Our target is an Imm61 family immunity protein from Sinomonas albida.

Target sequence: MGPDVFEPDVAAWVGRDGLSVDRDASSGRVVVQDSGGEIRFFLNSLPGGSITVTKSERSGTEQWECDLASTDALNHYFVELCGNSVRLREGLPGRLTFSIRMADIAPHASLRVVPGFENEELRREELTLNGSVVGVFKAWGSDSHWGVKASQYCSVSVKVLMDAYLSGDGAPFGLR

Starting nanobody, with residues numbered sequentially along the chain: EVQLVESGGGLVQAGGSLRLSCVASGIGANLLFMAWYRQPPGNERDWVATIRFKRLIYADSVKGRFTVSRDNAKNTLYLQMNSLEPEDTATYYCWDVQKEIWGQGTLVTVSS

The predicted pose of the binder on its target:
């Protein structure tokens, strides 16, 4: 797996957030990191083409962030992850946010708790959208579901999502 | 293939009301994530309102005056426009956000 897992516009987007897409010298993995290396997102290839994203801070232990079933899911994930910082650097007002409440899950989306990760306070949930697995996301407490967020931003093309972040009013999503 | 056809535009006096329709047709047509935009003469296309799944979201300039709704049985999206002002003069378009399909537009002219 190489840096070309990112679409060219998404690689540029990550760059507009002040991050770089590099190869980690010690592991050979693709890494998305800030200039000081204080925050690093590692892309871990899995059999079948899925990708595990792990994060380290200030040389701390890598922590699981999500699993993504495809490069399309990966590109959506980083567009959303970087999007409000890109807005800020472009001088655009407000933030574009997506709900994490189960009631706001996109149509034709569902979440399933992953066996072995049923911790009552922190769970992992597999998102299926329009019959296809998108990835596995965090859930916390009674009604905080990052898979719900993903169901929303994966419901449109990367182009529509990026255009929304670059619009003054966050259209068609609006600002919060 | 999905097609969107707007109608209901016309000339109306300031303070008046108008209801626009957007009929979606074709295999796979649905109204799950739809938006209204408008393009005033000589200007860029501006966002007006969105119906996204269960949420209704409005641009600040139309909030309280415009209402978006849909009738799934007729595959029709509506924009109810009240208290119209001359600055509401524009060609109004519906947009299927997920399919990235635009209608051809319907002209609304608000006279002073």

Every structure and every outcome here is computed, not measured: each mutation is judged by comparing how a structure prediction model scores the interface with and without it.

## F33→I

We begin in CDR1 of the binder. In the starting design, our first template, F33 packs against V156, P172 and F173 of the target. The mutation F33→I swaps a flat aromatic ring for a smaller, branched aliphatic chain.

By the score, the design is far inferior to the template, which stays as it was. The model no longer places I33 with any confidence, so there are no new contacts to read. Isoleucine is still greasy, so the likelier loss is the ring's size and its aromatic face against F173.

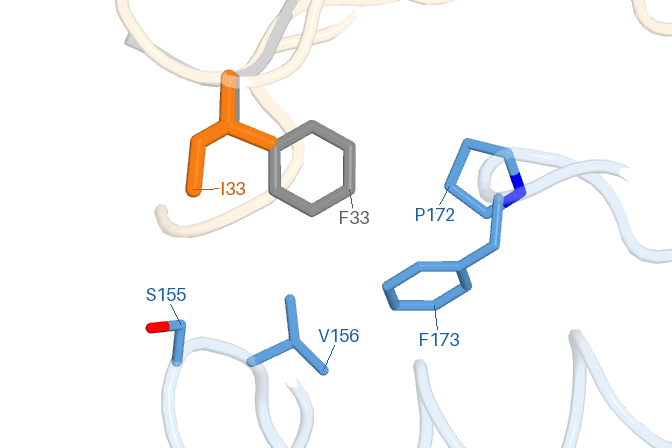
F33→I laid onto the earlier design's pose, with the old side chain in gray, the new one in orange and target residues S155, V156, P172 and F173 in blue. Here and below, any dashes link polar atoms that lie close in one sampled model; a bond that most other predictions lack is treated as absent in the text.

## R52→F

Now CDR2. R52 of the binder hydrogen-bonds to Q152 on a target helix and lies against F173. R52→F gives up the charge and the hydrogen bond for an aromatic ring.

This design outperforms the template in silico, and it becomes the new template. F52 packs on both Q152 and F173. Elsewhere, F53 loses its contact with Q152, and R55 loses its salt bridge with D104. The prediction improves despite those losses, perhaps because an aromatic ring is a better partner for F173 than a charged chain is.

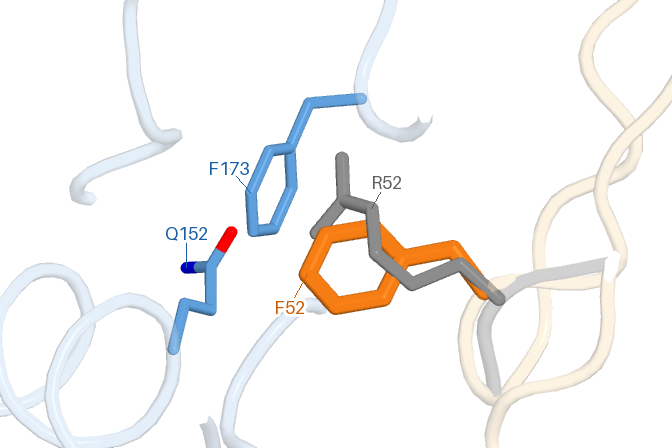
R52→F beside target residues Q152 and F173.

## F52→I

Is it the ring that matters at 52, or just greasiness? F52 touches Q152 and F173, and F52→I keeps the hydrophobic character while removing the aromatic ring.

The modelled interaction gets much weaker, and the template keeps F52. I52 still reaches F173 but no longer packs on Q152. A smaller side chain covers less of the target, which probably accounts for some of the drop.

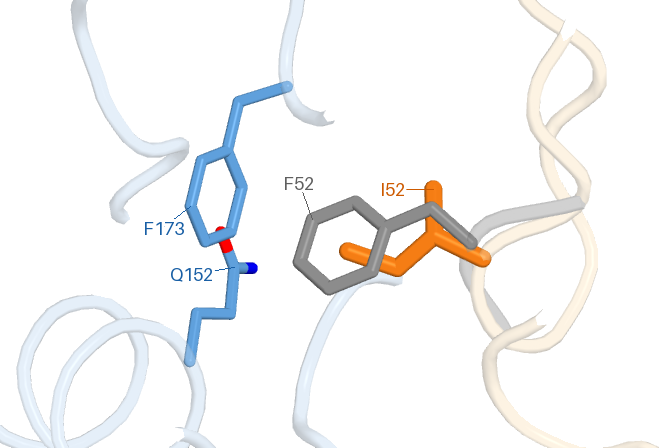
F52→I beside target residues Q152 and F173.

## R55→K

Also in CDR2, R55 now makes only marginal contact with D104 and Q152 of the target. The mutation R55→K preserves the positive charge on a different head group.

The score hardly moves: the two designs are about level, and the template is kept. K55 sits just as loosely, near S99 and D104. With the charge unchanged and the contacts slight on both sides, a small effect is what we might expect.

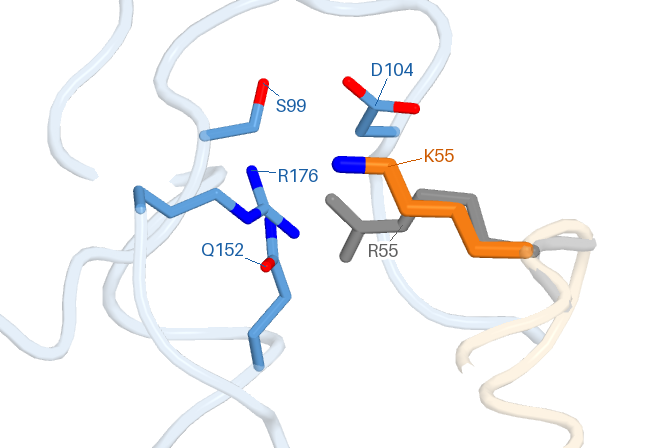
R55→K beside target residues S99, D104, Q152 and R176.

## I57→F

At the far end of CDR2, I57 packs on F173, the same target ring that F52 and F33 touch. I57→F would set another aromatic side chain against it.

In silico, the design underperforms the template by a wide margin, so I57 stays. Yet F57 still packs on F173, so the listed contacts don't explain the fall. Phenylalanine is bulkier than isoleucine, and crowding is one possibility, though nothing here demonstrates it.

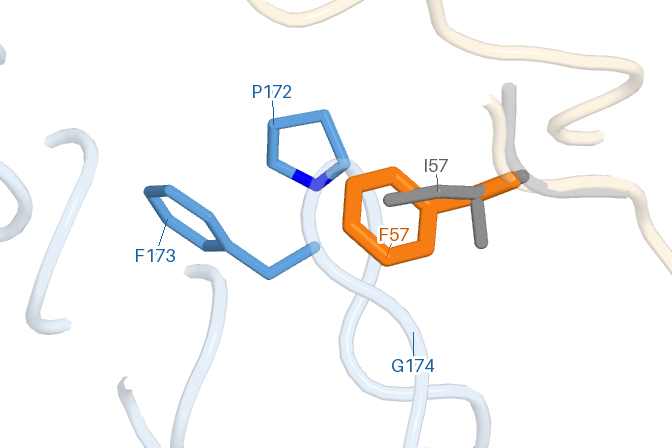
I57→F beside target residues P172, F173 and G174.

## F53→M

F53, next door to F52, packs on A106 and P107 in a loop of the target. F53→M replaces the rigid ring with a flexible, still hydrophobic chain.

The design scores below the template, a plain step down, and is not carried forward. M53 holds on to both A106 and P107, but F33 loses its packing on V156 and P172. So the damage shows up at a neighbor rather than at the mutated position. A floppier side chain may simply brace this region less well.

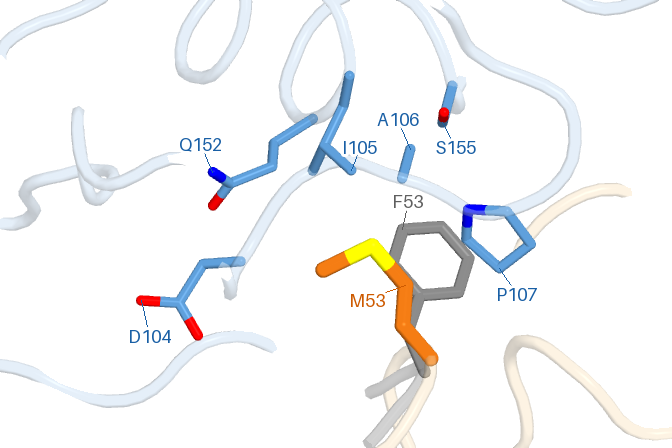
F53→M beside target residues D104, I105, A106, P107, Q152 and S155.

## T50→I

T50 opens CDR2. Its side chain hydrogen-bonds to the backbone of P172, and it also packs on that proline. T50→I removes the hydroxyl and adds hydrophobic bulk.

The predicted interaction is far weaker, and T50 remains in the template. The model finds no reliable placement for I50. Isoleucine cannot make the hydrogen bond and is larger than threonine; this design alone can't tell us which of the two matters.

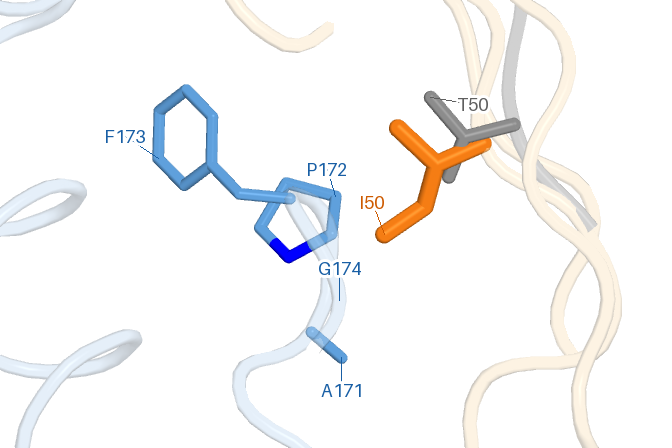
T50→I laid onto the earlier design's pose, beside target residues A171, P172, F173 and G174.

## F53→E

Back to position 53, where F53 rests on A106 and P107. F53→E puts a negative charge where the ring was.

By the score this is far inferior, and F53 is retained. E53 keeps P107 but loses A106. F52 shifts as well, leaving F173 for A106 and P107, while F33 picks up S155 and Q98 drops its hydrogen bond to the backbone of S155. A charged group is a poor match for alanine and proline, which is probably part of the trouble.

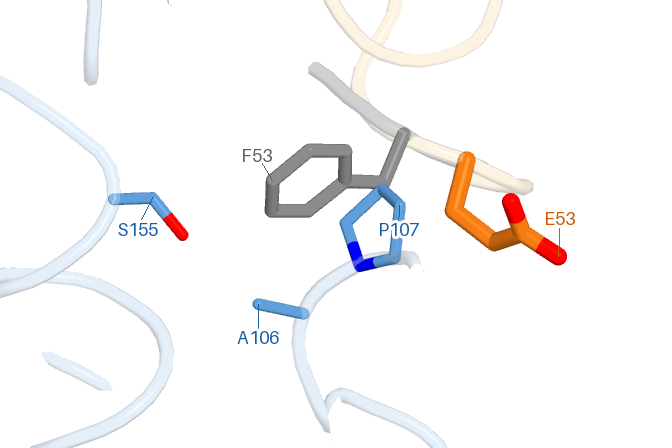
F53→E beside target residues A106, P107 and S155.

## Q98→Y

In CDR3, the side chain of Q98 hydrogen-bonds to the backbone of S155. Q98→Y brings in a large aromatic residue that can still hydrogen-bond through its hydroxyl.

The design scores far below the template, which is unchanged. Y98 does find a hydrogen bond, but to N130, and it packs on S155 instead of bonding to its backbone. One hydrogen bond has been traded for another, so their number isn't the issue; the bond to S155 may be the more valuable one, or the ring may be too big here.

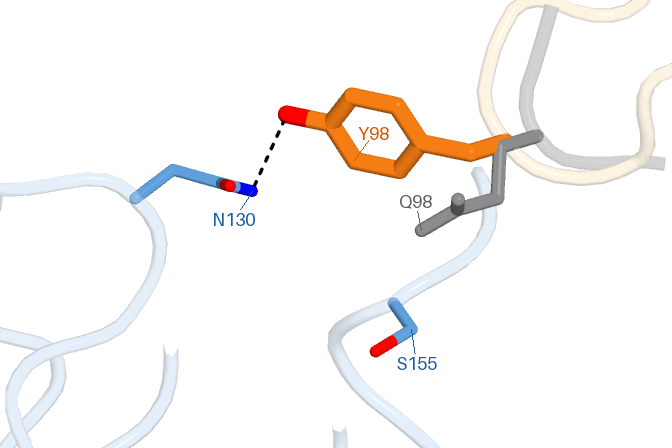
Q98→Y beside target residues N130 and S155.

## T50→G

Position 50 again, with T50 bonded to the backbone of P172 and packed on it. T50→G strips the side chain away altogether.

Template and mutant come out roughly even, and the template stays. G50 has no lasting contact with the target, so both the hydrogen bond and the packing are gone at little predicted cost. That makes it hard to blame the result for T50→I on the lost hydrogen bond alone; what isoleucine adds seems to matter more.

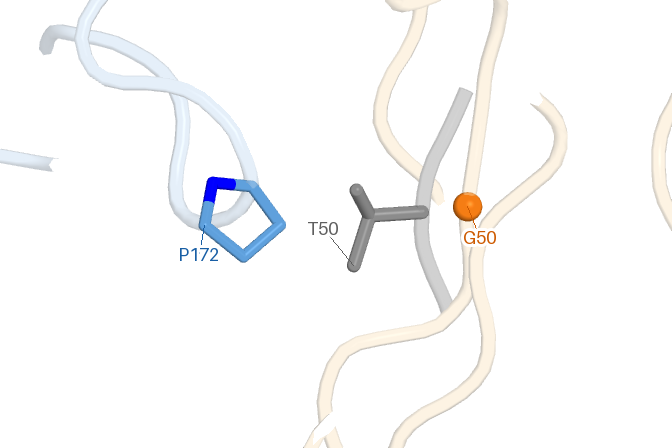
T50→G beside target residue P172.

## T50→Y

The opposite extreme is T50→Y: a large ring with a hydroxyl at its tip, replacing a small residue that bonds to and packs on P172.

The modelled interaction weakens greatly, and T50 is kept. Y50 has no pose the model trusts. Tyrosine has a hydroxyl, as threonine does, so having one isn't sufficient. Size is the likely obstacle for this side chain.

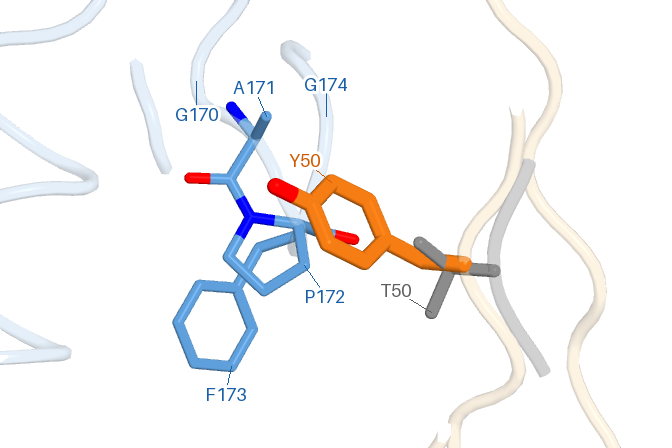
T50→Y laid onto the earlier design's pose, beside target residues G170, A171, P172, F173 and G174.

## L32→D

In CDR1, L32 packs on P107 of the target. L32→D exchanges a greasy side chain for a negatively charged one.

There is little to separate this design from the template, and L32 is retained. D32 still lies against P107. Apparently the modelled interface does not lean heavily on a hydrophobic residue here, quite unlike position 53, where an acid costs a great deal.

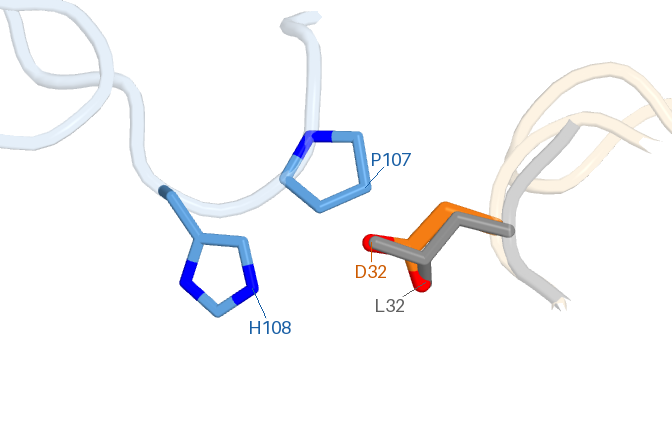
L32→D beside target residues P107 and H108.

## E100→D

E100, in CDR3, hydrogen-bonds to S157 and packs on V160, a helix residue of the target. E100→D keeps the negative charge and shortens the side chain by one carbon.

That one carbon goes with a large loss: the design is far inferior by the score, and E100 stays. D100 no longer bonds to S157 and only grazes V160, while Q98 also loses its bond to the backbone of S155. The shorter acid probably can't reach as glutamate does.

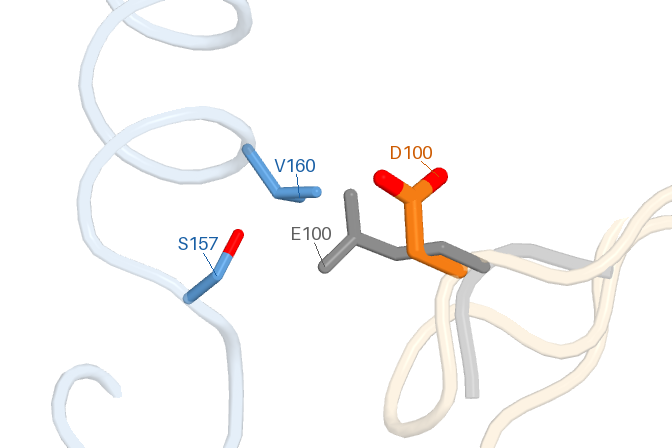
E100→D beside target residues S157 and V160.

## E100→Y

What if we keep the reach but drop the charge? E100 still bonds to S157 and packs on V160, and E100→Y offers a long aromatic side chain instead.

Again the design falls far short of the template in silico, and the template is unchanged. Y100 packs on V160 but makes no hydrogen bond to S157, and T50 loses its packing on P172. Covering V160 is evidently not enough; the missing bond to S157, common to both mutations at this position, is a reasonable suspect.

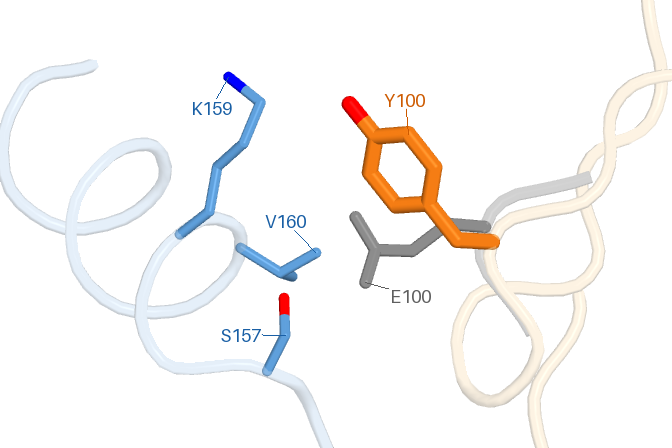
E100→Y beside target residues S157, K159 and V160.

## F33→I, with F52 in place

We return to the very first mutation, now in a template that carries F52 rather than R52. F33 again packs on V156, P172 and F173, and F33→I again removes the ring.

This time the design is superior by the score, and it becomes the template, carrying both I33 and F52. The contacts don't explain why: I33 only skims S155 and V156, and L32 loses P107. The two tests differ in the residue at 52, so perhaps F52, already against F173, makes a second ring at 33 unnecessary.

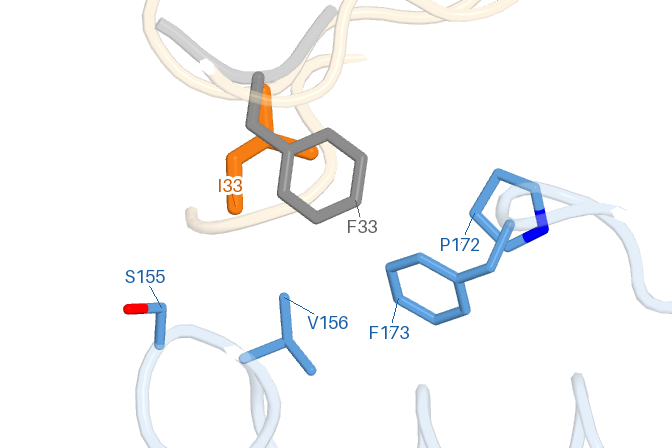
F33→I beside target residues S155, V156, P172 and F173.

## F52→I, with I33 in place

If F52 now carries more of the load, it deserves a second test. In this template it packs on F98, Q152 and F173, and F52→I takes the ring away.

The design scores below the template, though the drop is less severe than when F33 was present. F52 is kept. I52 holds F173 but loses F98 and Q152, and W47 of the binder framework lets go of D169. The smaller side chain again covers less of the target, a likely contributor.

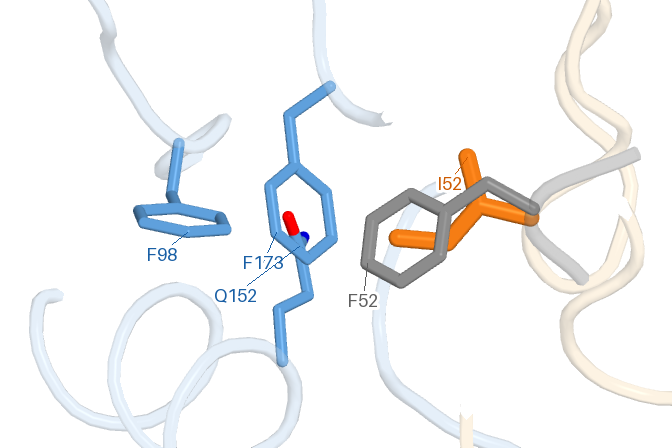
F52→I beside target residues F98, Q152 and F173.

## T50→V

One more look at T50, still bonded to the backbone of P172 and packed on it. Valine is nearly threonine's shape, with a methyl in place of the hydroxyl, so T50→V is close to a pure test of polarity.

The predicted interaction becomes much weaker, and the template stands. V50 has no dependable pose. Since glycine also lacks the hydroxyl and costs little, the loss of the bond can't be the whole story; a greasy side chain facing a polar backbone may be worse than no side chain at all.

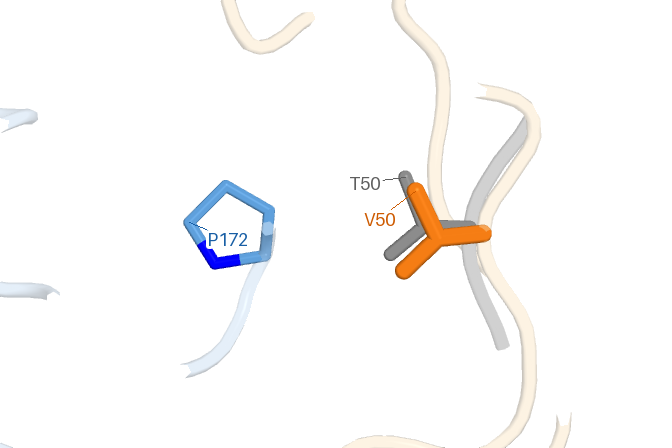
T50→V beside target residue P172.

## Where we end up

The best design carries two mutations, F33→I and R52→F, and by the score it is far superior to the starting nanobody.

Final sequence: EVQLVESGGGLVQAGGSLRLSCVASGIGANLLIMAWYRQPPGNERDWVATIFFKRLIYADSVKGRFTVSRDNAKNTLYLQMNSLEPEDTATYYCWDVQKEIWGQGTLVTVSS

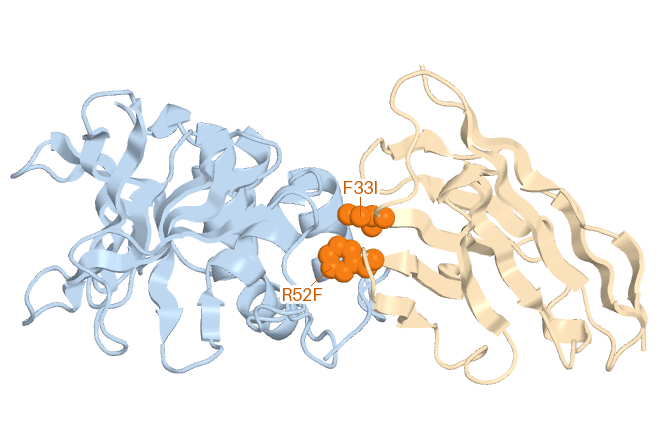
The whole final complex, with the target in pale blue, the binder in pale orange and the side chains that differ from the start as orange spheres.

## What this target wants from a binder

The predictions favor an aromatic residue at 52, set against F173 with F98 and Q152 close by. Isoleucine loses there in both templates, and the arginine we began with also scores lower. At 53 they favor phenylalanine on A106 and P107: methionine is a plain step down, and glutamate a large one.

Position 50 calls for something small. Threonine, bonded to the backbone of P172, and bare glycine score about the same, while valine, isoleucine and tyrosine all fail badly. Avoid greasy or bulky side chains here.

In CDR3, the predictions favor keeping E100, whose length and hydrogen bond to S157 neither aspartate nor tyrosine reproduces, and Q98, bonded to the backbone of S155. Only tyrosine was tried at 98, so that lesson is narrower. The same holds for I57, where phenylalanine does badly for reasons the contacts don't show.

Positions 32 and 55 look tolerant of the single change each received. W47, W95 and V97 also line the final interface, around P172, but were never mutated, so their importance is untested.

Position 33 teaches the most general lesson. The same mutation is predicted to hurt beside R52 and to help beside F52, so a rejected mutation can be worth retesting once its neighbors change.